# Editing a nanobody against a chalcone isomerase domain-containing protein

The target, a chalcone isomerase domain-containing protein from a Candidatus Competibacteraceae bacterium: MLDNVQLARNGEGVRKRFGMDIYEMAFYLSRATADAKQAIALPGPKQLRFVAQRRLGGGMLGTALLNGMRKNLPAGQEAFYLPYIGEIVKIFKTEPDIREGQTFRIDLLPNRGTHFYIDDKLKGKPIQASGFNEAVLGIWLGRRPVDVDLKRNLLAGAA

The starting nanobody, 125 residues long: QVQLVESGGGLVQTGGSLRLSCAASGRTFSIKTMGWFRQAPGKEREFVSSIYWRIGSTFYANSVKGRFTISRDNAKNTVYLQMNSLKAEDTAVYYCAAGEKYPLSIYREERFDYWGQGTQVTVSS

Computed backbone of the complex, before any changes:
């Protein structure tokens, strides 16, 4: 399925804000995992898939990703990751807004970095920084996730 | 809050065609996707086709690709399933379904919030 590894859907849920549905997402990895730390640490490729429930502005989406990552980085590591987070922001600022019903995904590949796709087309260069895949996962699975209910649903397992 | 009424089912010979309609009423502004499932006697209900309401993206089960076409009329809140080259295996009760979200897993029944009562399609030789 991805990097010649079969992935399974670990969970799925909807990101909500102010009563509005923002996107539905699903989390994929090679083995069903109910614990966030174990999921992040699991070897092998991982994937996040999204479908927009409404138009998502590129600037707003980029800022949300930046803030989500910064909230979950260990103390003292923000400066190291900031340039790489900036590359994510640039990708979303230079792309058209994500339209209602449009899909996007993040492929988290060991040793090949973080890949961003909109409509299955790779955007920007893959980001290859040590620990960056884990930092991205932290947005949804970290200690301060963007949506606590969503985190729970992404970890509901392959039951 | 949303009512779905199917029509257009009936008896048709192998190789023939039928067009199913599903009219939505009630709080239709909340609908993001509409589609068709079918259930043959003794089998589980299975996905046939669906369409994203506003943007028009369409999806088909492999068994019906090339033979069935889903379309919509936004002004009438109606979805259509044009079924061509019908086979005996297409005999089933066809259900219209609607959902309030764009699902990542389009084939799963639990992603649809509203269901019609079904319309029978029978394909005979």
């Amino acid at each position: 399925m991805l990097d010649n590894v079969q992935l399974a859907r670990n969970g799925e849920g909807v990101r909500k804000r102010f009563g509005m549905d923002i996107y539905e997402m699903a989390f994929y990895l090679s083995r069903a995992t109910a614990d966030a730390k174990q999921a992040i640490a699991l070897p092998g490729p991982k994937q996040l898939r999204f479908v927009a429930q409404r138009r998502l502005g590129g600037g707003m989406l980029g800022t949300a990703l930046l803030n989500g990552m910064r909230k979950n980085l260990p103390a003292g590591q923000e400066a190291f990751y900031l340039p790489y987070i900036g590359e994510i922001v640039k990708i979303f600022k230079t792309e058209p807004d994500i339209r209602e019903g449009q899909t996007f995904r993040i492929d988290l590949l060991p040793n090949r970095g973080t890949h961003f796709y909109i409509d299955d087309k790779l955007k920007g260069k893959p980001i290859q920084a040590s620990g960056f895949n884990e930092a991205v996962l932290g947005i949804w699975l970290g200690r301060r996730p963007v949506d606590v209910d969503l985190k729970r649903n992404l970890l509901a397992g392959a039951a | 809050q949303v009512q779905l009424v199917e029509s257009g089912g009936g008896l048709v010979q192998t190789g023939g065609s039928l067009r199913l309609s599903c009219a939505a009423s009630g709080r239709t502004f909340s609908i993001k996707t509409m589609g068709w499932f079918r259930q043959a006697p003794g089998k589980e209900r299975e996905f046939v086709s669906s369409i994203y309401w506003r943007i028009g993206s369409t999806f088909y089960a492999n068994s019906v690709k090339g033979r069935f076409t889903i379309s919509r009329d936004n002004a009438k809140n109606t979805v259509y399933l044009q079924m061509n080259s019908l086979k005996a295996e297409d005999t089933a009760v066809y259900y219209c379904a609607a959902g309030e979200k764009y699902p990542l897993s389009i084939y799963r029944e639990e992603r649809f919030d509203y269901w019609g009562q079904g319309t029978q399609v029978t394909v005979s030789s």

The site lay across the target's strands, where Ala26, Phe50 and Val51 offered nonpolar surface near the charged Arg9, Glu12, Asp21 and Glu24. It extended to loop residues Gln53 and Glu100. The nanobody's CDR3 loop covered the strands, while CDR1 and CDR2 approached the target's Glu100. Numbering is sequential along each chain, without antibody conventions.

All structures and binding effects were predicted from modelled interfaces, and none was measured. Each mutant was built on and compared with the template, the best design so far. Edited residues belong to the binder, and the partners they touch belong to the target.

Mutant 1. The edits were tyrosine 102 to isoleucine and serine 105 to alanine. Tyr102 had rested against the target's Gln53, Glu100 and Gly101, hydrogen-bonding to the first two, and Ser105 had hydrogen-bonded to Arg9. The mutant was predicted to bind less tightly than the template. Its placement was uncertain, but losing both hydroxyl groups may have cost polar contacts.

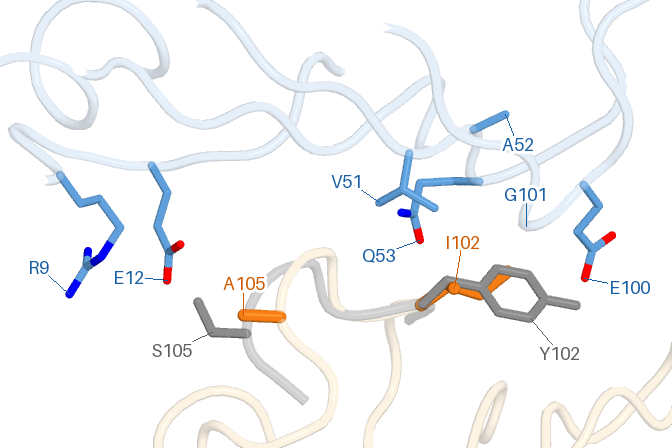
Tyrosine 102 to isoleucine and serine 105 to alanine near Arg9, Gln53 and Glu100, with old side chains gray, new ones orange and target residues blue. Here and below, any dashes link polar atoms that lie close in one sampled model; the text follows the consensus of the predictions, so the two can differ.

Mutant 2. The edits were arginine 54 to glutamine and leucine 104 to tryptophan. Arg54 had formed a salt bridge with the target's Glu100, and Leu104 had nestled against Glu24, Met25, Ala26, Arg49, Phe50 and Val51. Predicted affinity fell sharply. No reliable binding position emerged, though tryptophan may have been too bulky for that patch.

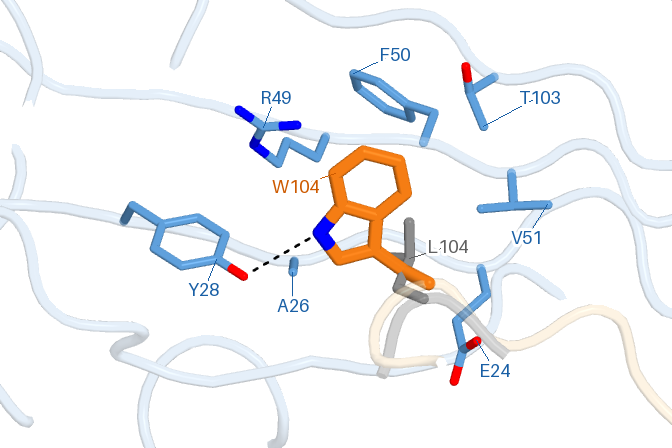
Leucine 104 to tryptophan beside the target's Ala26, Arg49 and Val51.

Mutant 3. Tyrosine 102 to isoleucine was paired with leucine 104 to glutamate, altering the residues facing the target's Gln53 and Val51, respectively. Relative to the template, the modelled association weakened greatly. The geometry was unresolved, but a carboxylate would plausibly be costly to bury against nonpolar residues near the target's Glu24.

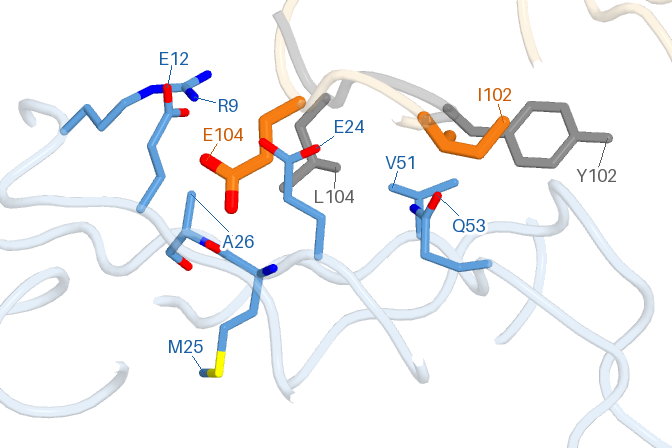
Tyrosine 102 to isoleucine and leucine 104 to glutamate, laid onto the template's pose near the target's Glu24, Val51 and Gln53.

Mutant 4. The same two contact residues changed, tyrosine 102 to leucine and leucine 104 to isoleucine. The predicted direction for binding was downward. No dependable pose was found. The edit at 104 preserved size and hydrophobicity, so losing tyrosine's ring and hydroxyl seemed the likelier cause.

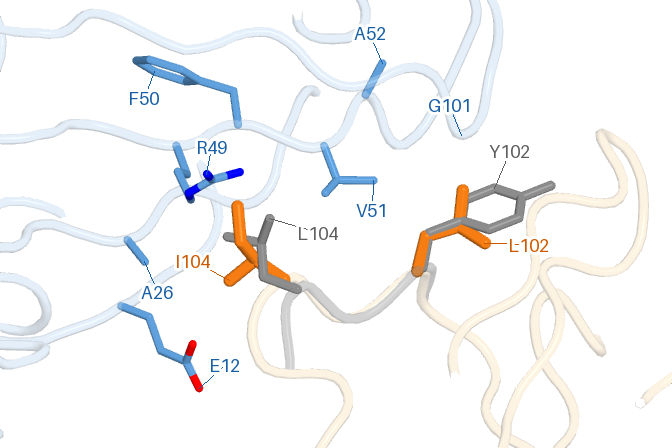
Leucine 104 to isoleucine and tyrosine 102 to leucine near the target's Ala26, Val51 and Gly101.

Mutant 5. Leucine 104 to isoleucine came with arginine 111 to lysine. Leu104 had covered the patch around the target's Val51, and Arg111 had formed salt bridges with Glu12 and Glu24. The mutant was predicted to bind more tightly and became the template. Ile104 traded contact with Met25 for Glu12 and gained a backbone hydrogen bond to Glu24, while Lys111 kept both bridges. The loop may have seated better, though neither edit could be credited alone.

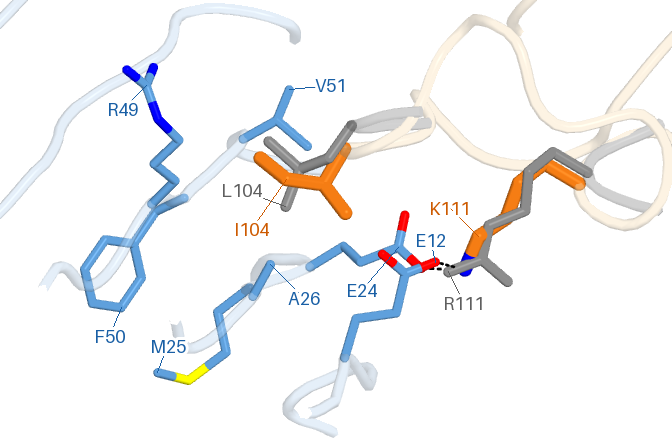
Leucine 104 to isoleucine and arginine 111 to lysine near the target's Glu12, Glu24 and Val51.

Mutant 6. The edits were lysine 101 to arginine and glutamate 109 to alanine. Lys101 had touched the target's Val14 and paired with Asp21, while Glu109 had no stable partner. Computed affinity rose, and both edits were carried forward. Arg101 kept the salt bridge and also lay against Asp21 and Gln53, despite the nearby positive Lys16. Its broad guanidinium group may have helped, as might removing an acid from a loop facing acidic residues, although Ala109 made no lasting contact.

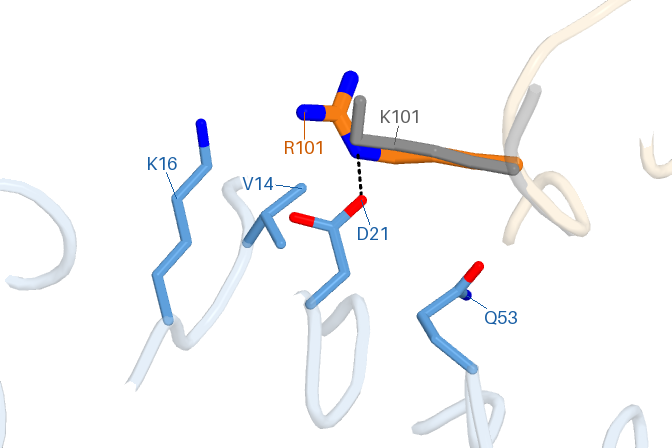
Lysine 101 to arginine among the target's Val14, Lys16, Asp21 and Gln53.

Mutant 7. The edits were lysine 32 to methionine and tyrosine 102 to phenylalanine. Both old residues had bonded to the target's Gln53 and Glu100. Relative to the template, the predicted association weakened. Met32 lost steady contact, and Phe102 kept its packing and backbone bond but could not hydrogen-bond to Glu100. That carboxylate had lost two polar partners, a likely reason for the decline.

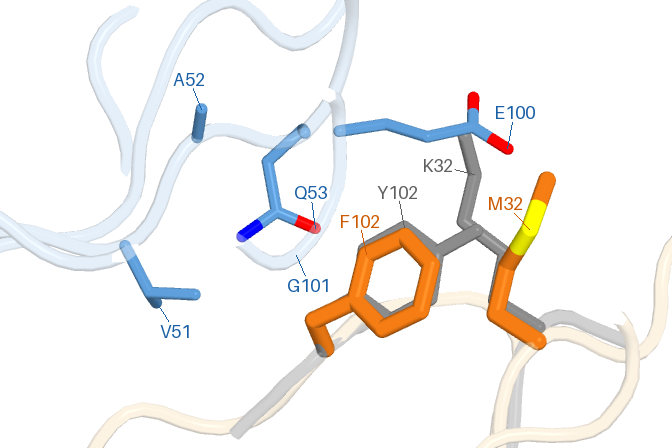
Tyrosine 102 to phenylalanine and lysine 32 to methionine near the target's Gln53 and Glu100.

Mutant 8. Tyrosine 102 to leucine came with arginine 108 to glutamine. Tyr102 had spanned the target's Gln53, Glu100 and Gly101, and Arg108 had leaned on the like-charged Arg9. Modelled binding went down. Leu102 lost Gly101 and the hydrogen bond to Glu100, the binder's Lys32 lost its salt bridge, and Gln108 only grazed the target. These losses probably outweighed any relief from repulsion.

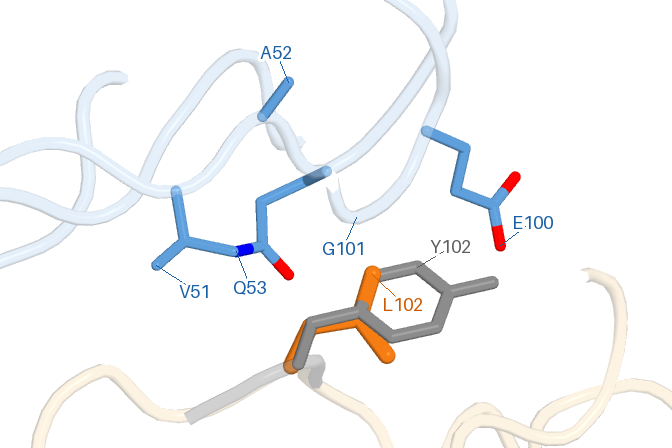
Tyrosine 102 to leucine near the target's Gln53, Glu100 and Gly101.

Mutant 9. The edits were lysine 32 to serine, arginine 54 to tyrosine and isoleucine 104 to aspartate. Lys32 and Arg54 had paired with the target's Glu100, and Ile104 had covered the Val51 patch. The mutant was expected to bind far less tightly. It could not be placed reliably, but removing both cations and putting an acid on nonpolar surface were plausible causes.

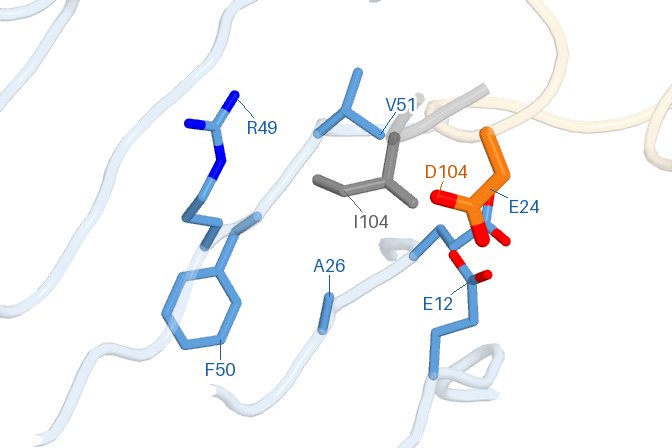
Isoleucine 104 to aspartate, laid onto the template's pose near the target's Glu24, Ala26 and Val51.

Mutant 10. Isoleucine 104 to phenylalanine came with arginine 108 to glutamine. Ile104 had sat on the Val51 patch with a backbone bond to the target's Glu24, and Arg108 had touched Arg9. Predicted affinity dropped steeply. Phe104 still covered the patch but lost that bond, and Gln108 scarcely reached Arg9. The binder's Tyr52 and Ile55 also lost contacts, suggesting that the larger ring displaced the nanobody.

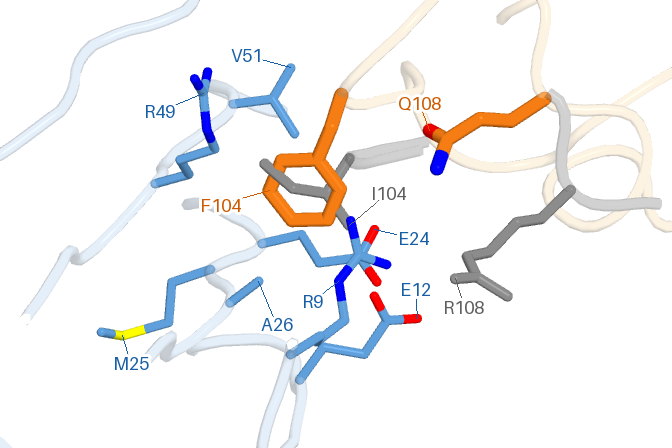
Isoleucine 104 to phenylalanine and arginine 108 to glutamine near the target's Arg9, Glu24 and Val51.

Mutant 11. The edits were arginine 54 to lysine, tyrosine 102 to threonine and isoleucine 104 to leucine. Arg54 and Tyr102 had bonded to the target's Glu100, and Ile104 had faced Val51. The computed association weakened greatly. Lys54 touched Glu100 without a salt bridge, and Thr102 reached neither Glu100 nor Gly101. Leu104 kept its packing and backbone bond, so the looser hold on the target's loop was the likelier cause.

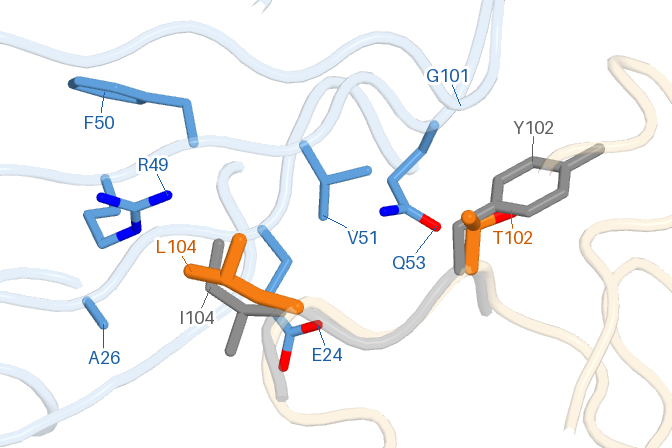
Isoleucine 104 to leucine and tyrosine 102 to threonine near the target's Glu24, Val51 and Gln53.

Mutant 12. The edits were isoleucine 55 to valine and tyrosine 102 to arginine, both at residues that had rested against the target's Glu100. Predicted binding moved far downward, and no trustworthy pose emerged. Arginine's charge might suit Glu100, but its flexible chain perhaps could not replace the ring's packing.

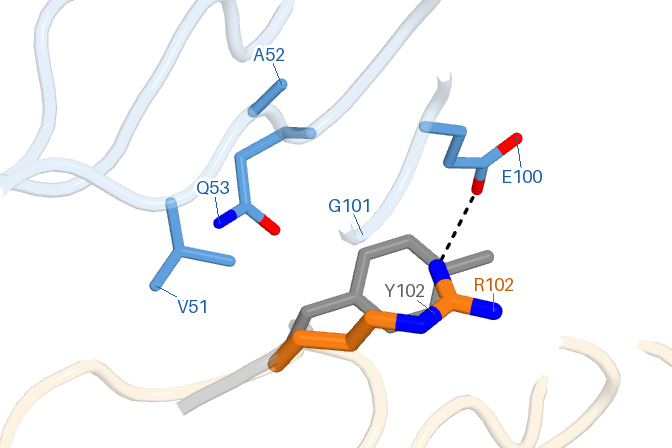
Tyrosine 102 to arginine near the target's Gln53, Glu100 and Gly101.

Mutant 13. The edits were lysine 32 to arginine, arginine 54 to serine and isoleucine 106 to proline. Lys32 and Arg54 had formed salt bridges with the target's Glu100, Lys32 had also bonded to Gln53's backbone, and Ile106 had no stable partner. The mutant was predicted to bind more tightly and became the template. Arg32 kept the bridge but lost the Gln53 bond, while Ser54 lay against Glu100 and hydrogen-bonded to its backbone. One cation there apparently sufficed. Pro106 made no steady contact but may have stiffened CDR3, and the three contributions could not be separated.

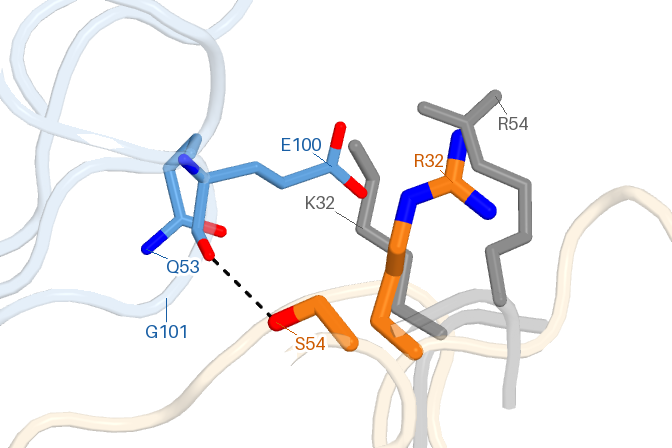
Lysine 32 to arginine and arginine 54 to serine near the target's Gln53, Glu100 and Gly101.

Mutant 14. The edits were tyrosine 52 to valine and isoleucine 55 to serine. Both old residues had touched the target's Gly101, and Tyr52 had also reached Val51. Modelled affinity fell sharply. Neither replacement held a contact, and the binder's Ser54 lost its packing against Glu100. The smaller side chains probably left a gap over the glycine.

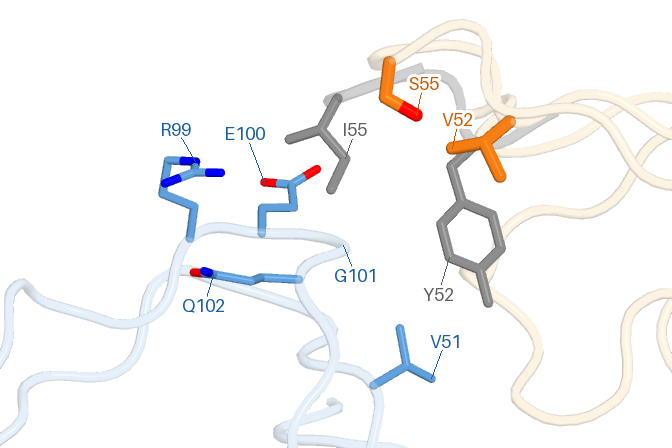
Isoleucine 55 to serine and tyrosine 52 to valine near the target's Val51, Glu100 and Gly101.

Mutant 15. Isoleucine 55 to phenylalanine came with serine 105 to asparagine. Ile55 had touched the target's Gly101, and Ser105 had hydrogen-bonded to Glu12. Relative to the template, the predicted association weakened. Yet Phe55 additionally reached Arg99, Gln102 and Asp119, and Asn105 kept the hydrogen bond. The contacts did not explain the decline.

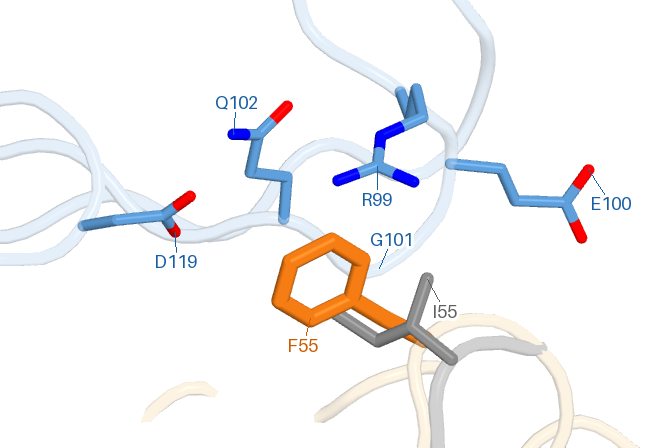
Isoleucine 55 to phenylalanine near the target's Arg99, Gly101, Gln102 and Asp119.

Mutant 16. The edits were tyrosine 102 to phenylalanine and tyrosine 107 to arginine. Tyr102 had hydrogen-bonded to the target's Glu100, and Tyr107 had brushed Arg9. Computed binding went down. Phe102 kept its packing but lacked that bond, and Arg107 found no stable partner. The binder's Arg32 also lost its salt bridge, and Ile104 and Ser105 lost Glu12, so weakened polar contacts probably contributed.

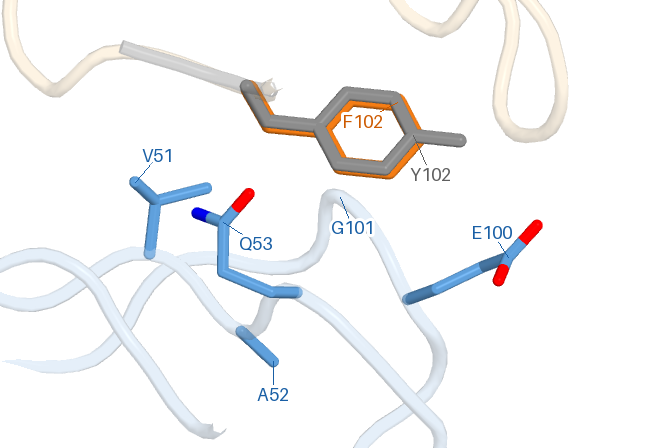
Tyrosine 102 to phenylalanine near the target's Val51, Gln53 and Glu100.

The best design was mutant 13, which also carried the edits of mutants 5 and 6. Its interface was modelled with confidence, and it was predicted to bind far better than the starting nanobody.

Its sequence: QVQLVESGGGLVQTGGSLRLSCAASGRTFSIRTMGWFRQAPGKEREFVSSIYWSIGSTFYANSVKGRFTISRDNAKNTVYLQMNSLKAEDTAVYYCAAGERYPISPYRAEKFDYWGQGTQVTVSS

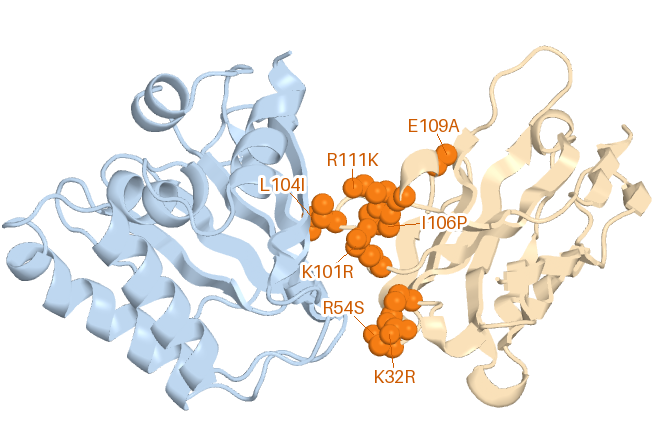
The final complex, with the target pale blue, the binder pale orange and side chains that differ from the start as orange spheres.

Every mutant combined edits, so the preferences at single positions remained inferences. The predictions favored a medium-sized aliphatic residue at binder position 104, against the target's Ala26, Phe50 and Val51. They also favored tyrosine at 102, with its ring against Gln53 and Gly101 and its hydroxyl available to Glu100. Around that same target loop, they favored arginine at 32 for the salt bridge, serine at 54 for a backbone hydrogen bond, and Tyr52 and Ile55 to cover Gly101. The target's other acids were best met by the binder's Arg101 at Asp21, Lys111 at Glu12 and Glu24, and Ser105 at Glu12. The predictions argued against acids or aromatic rings at 104, replacing Tyr102, shrinking 52 and 55 together, and leaving the target's Glu100 without a positive partner.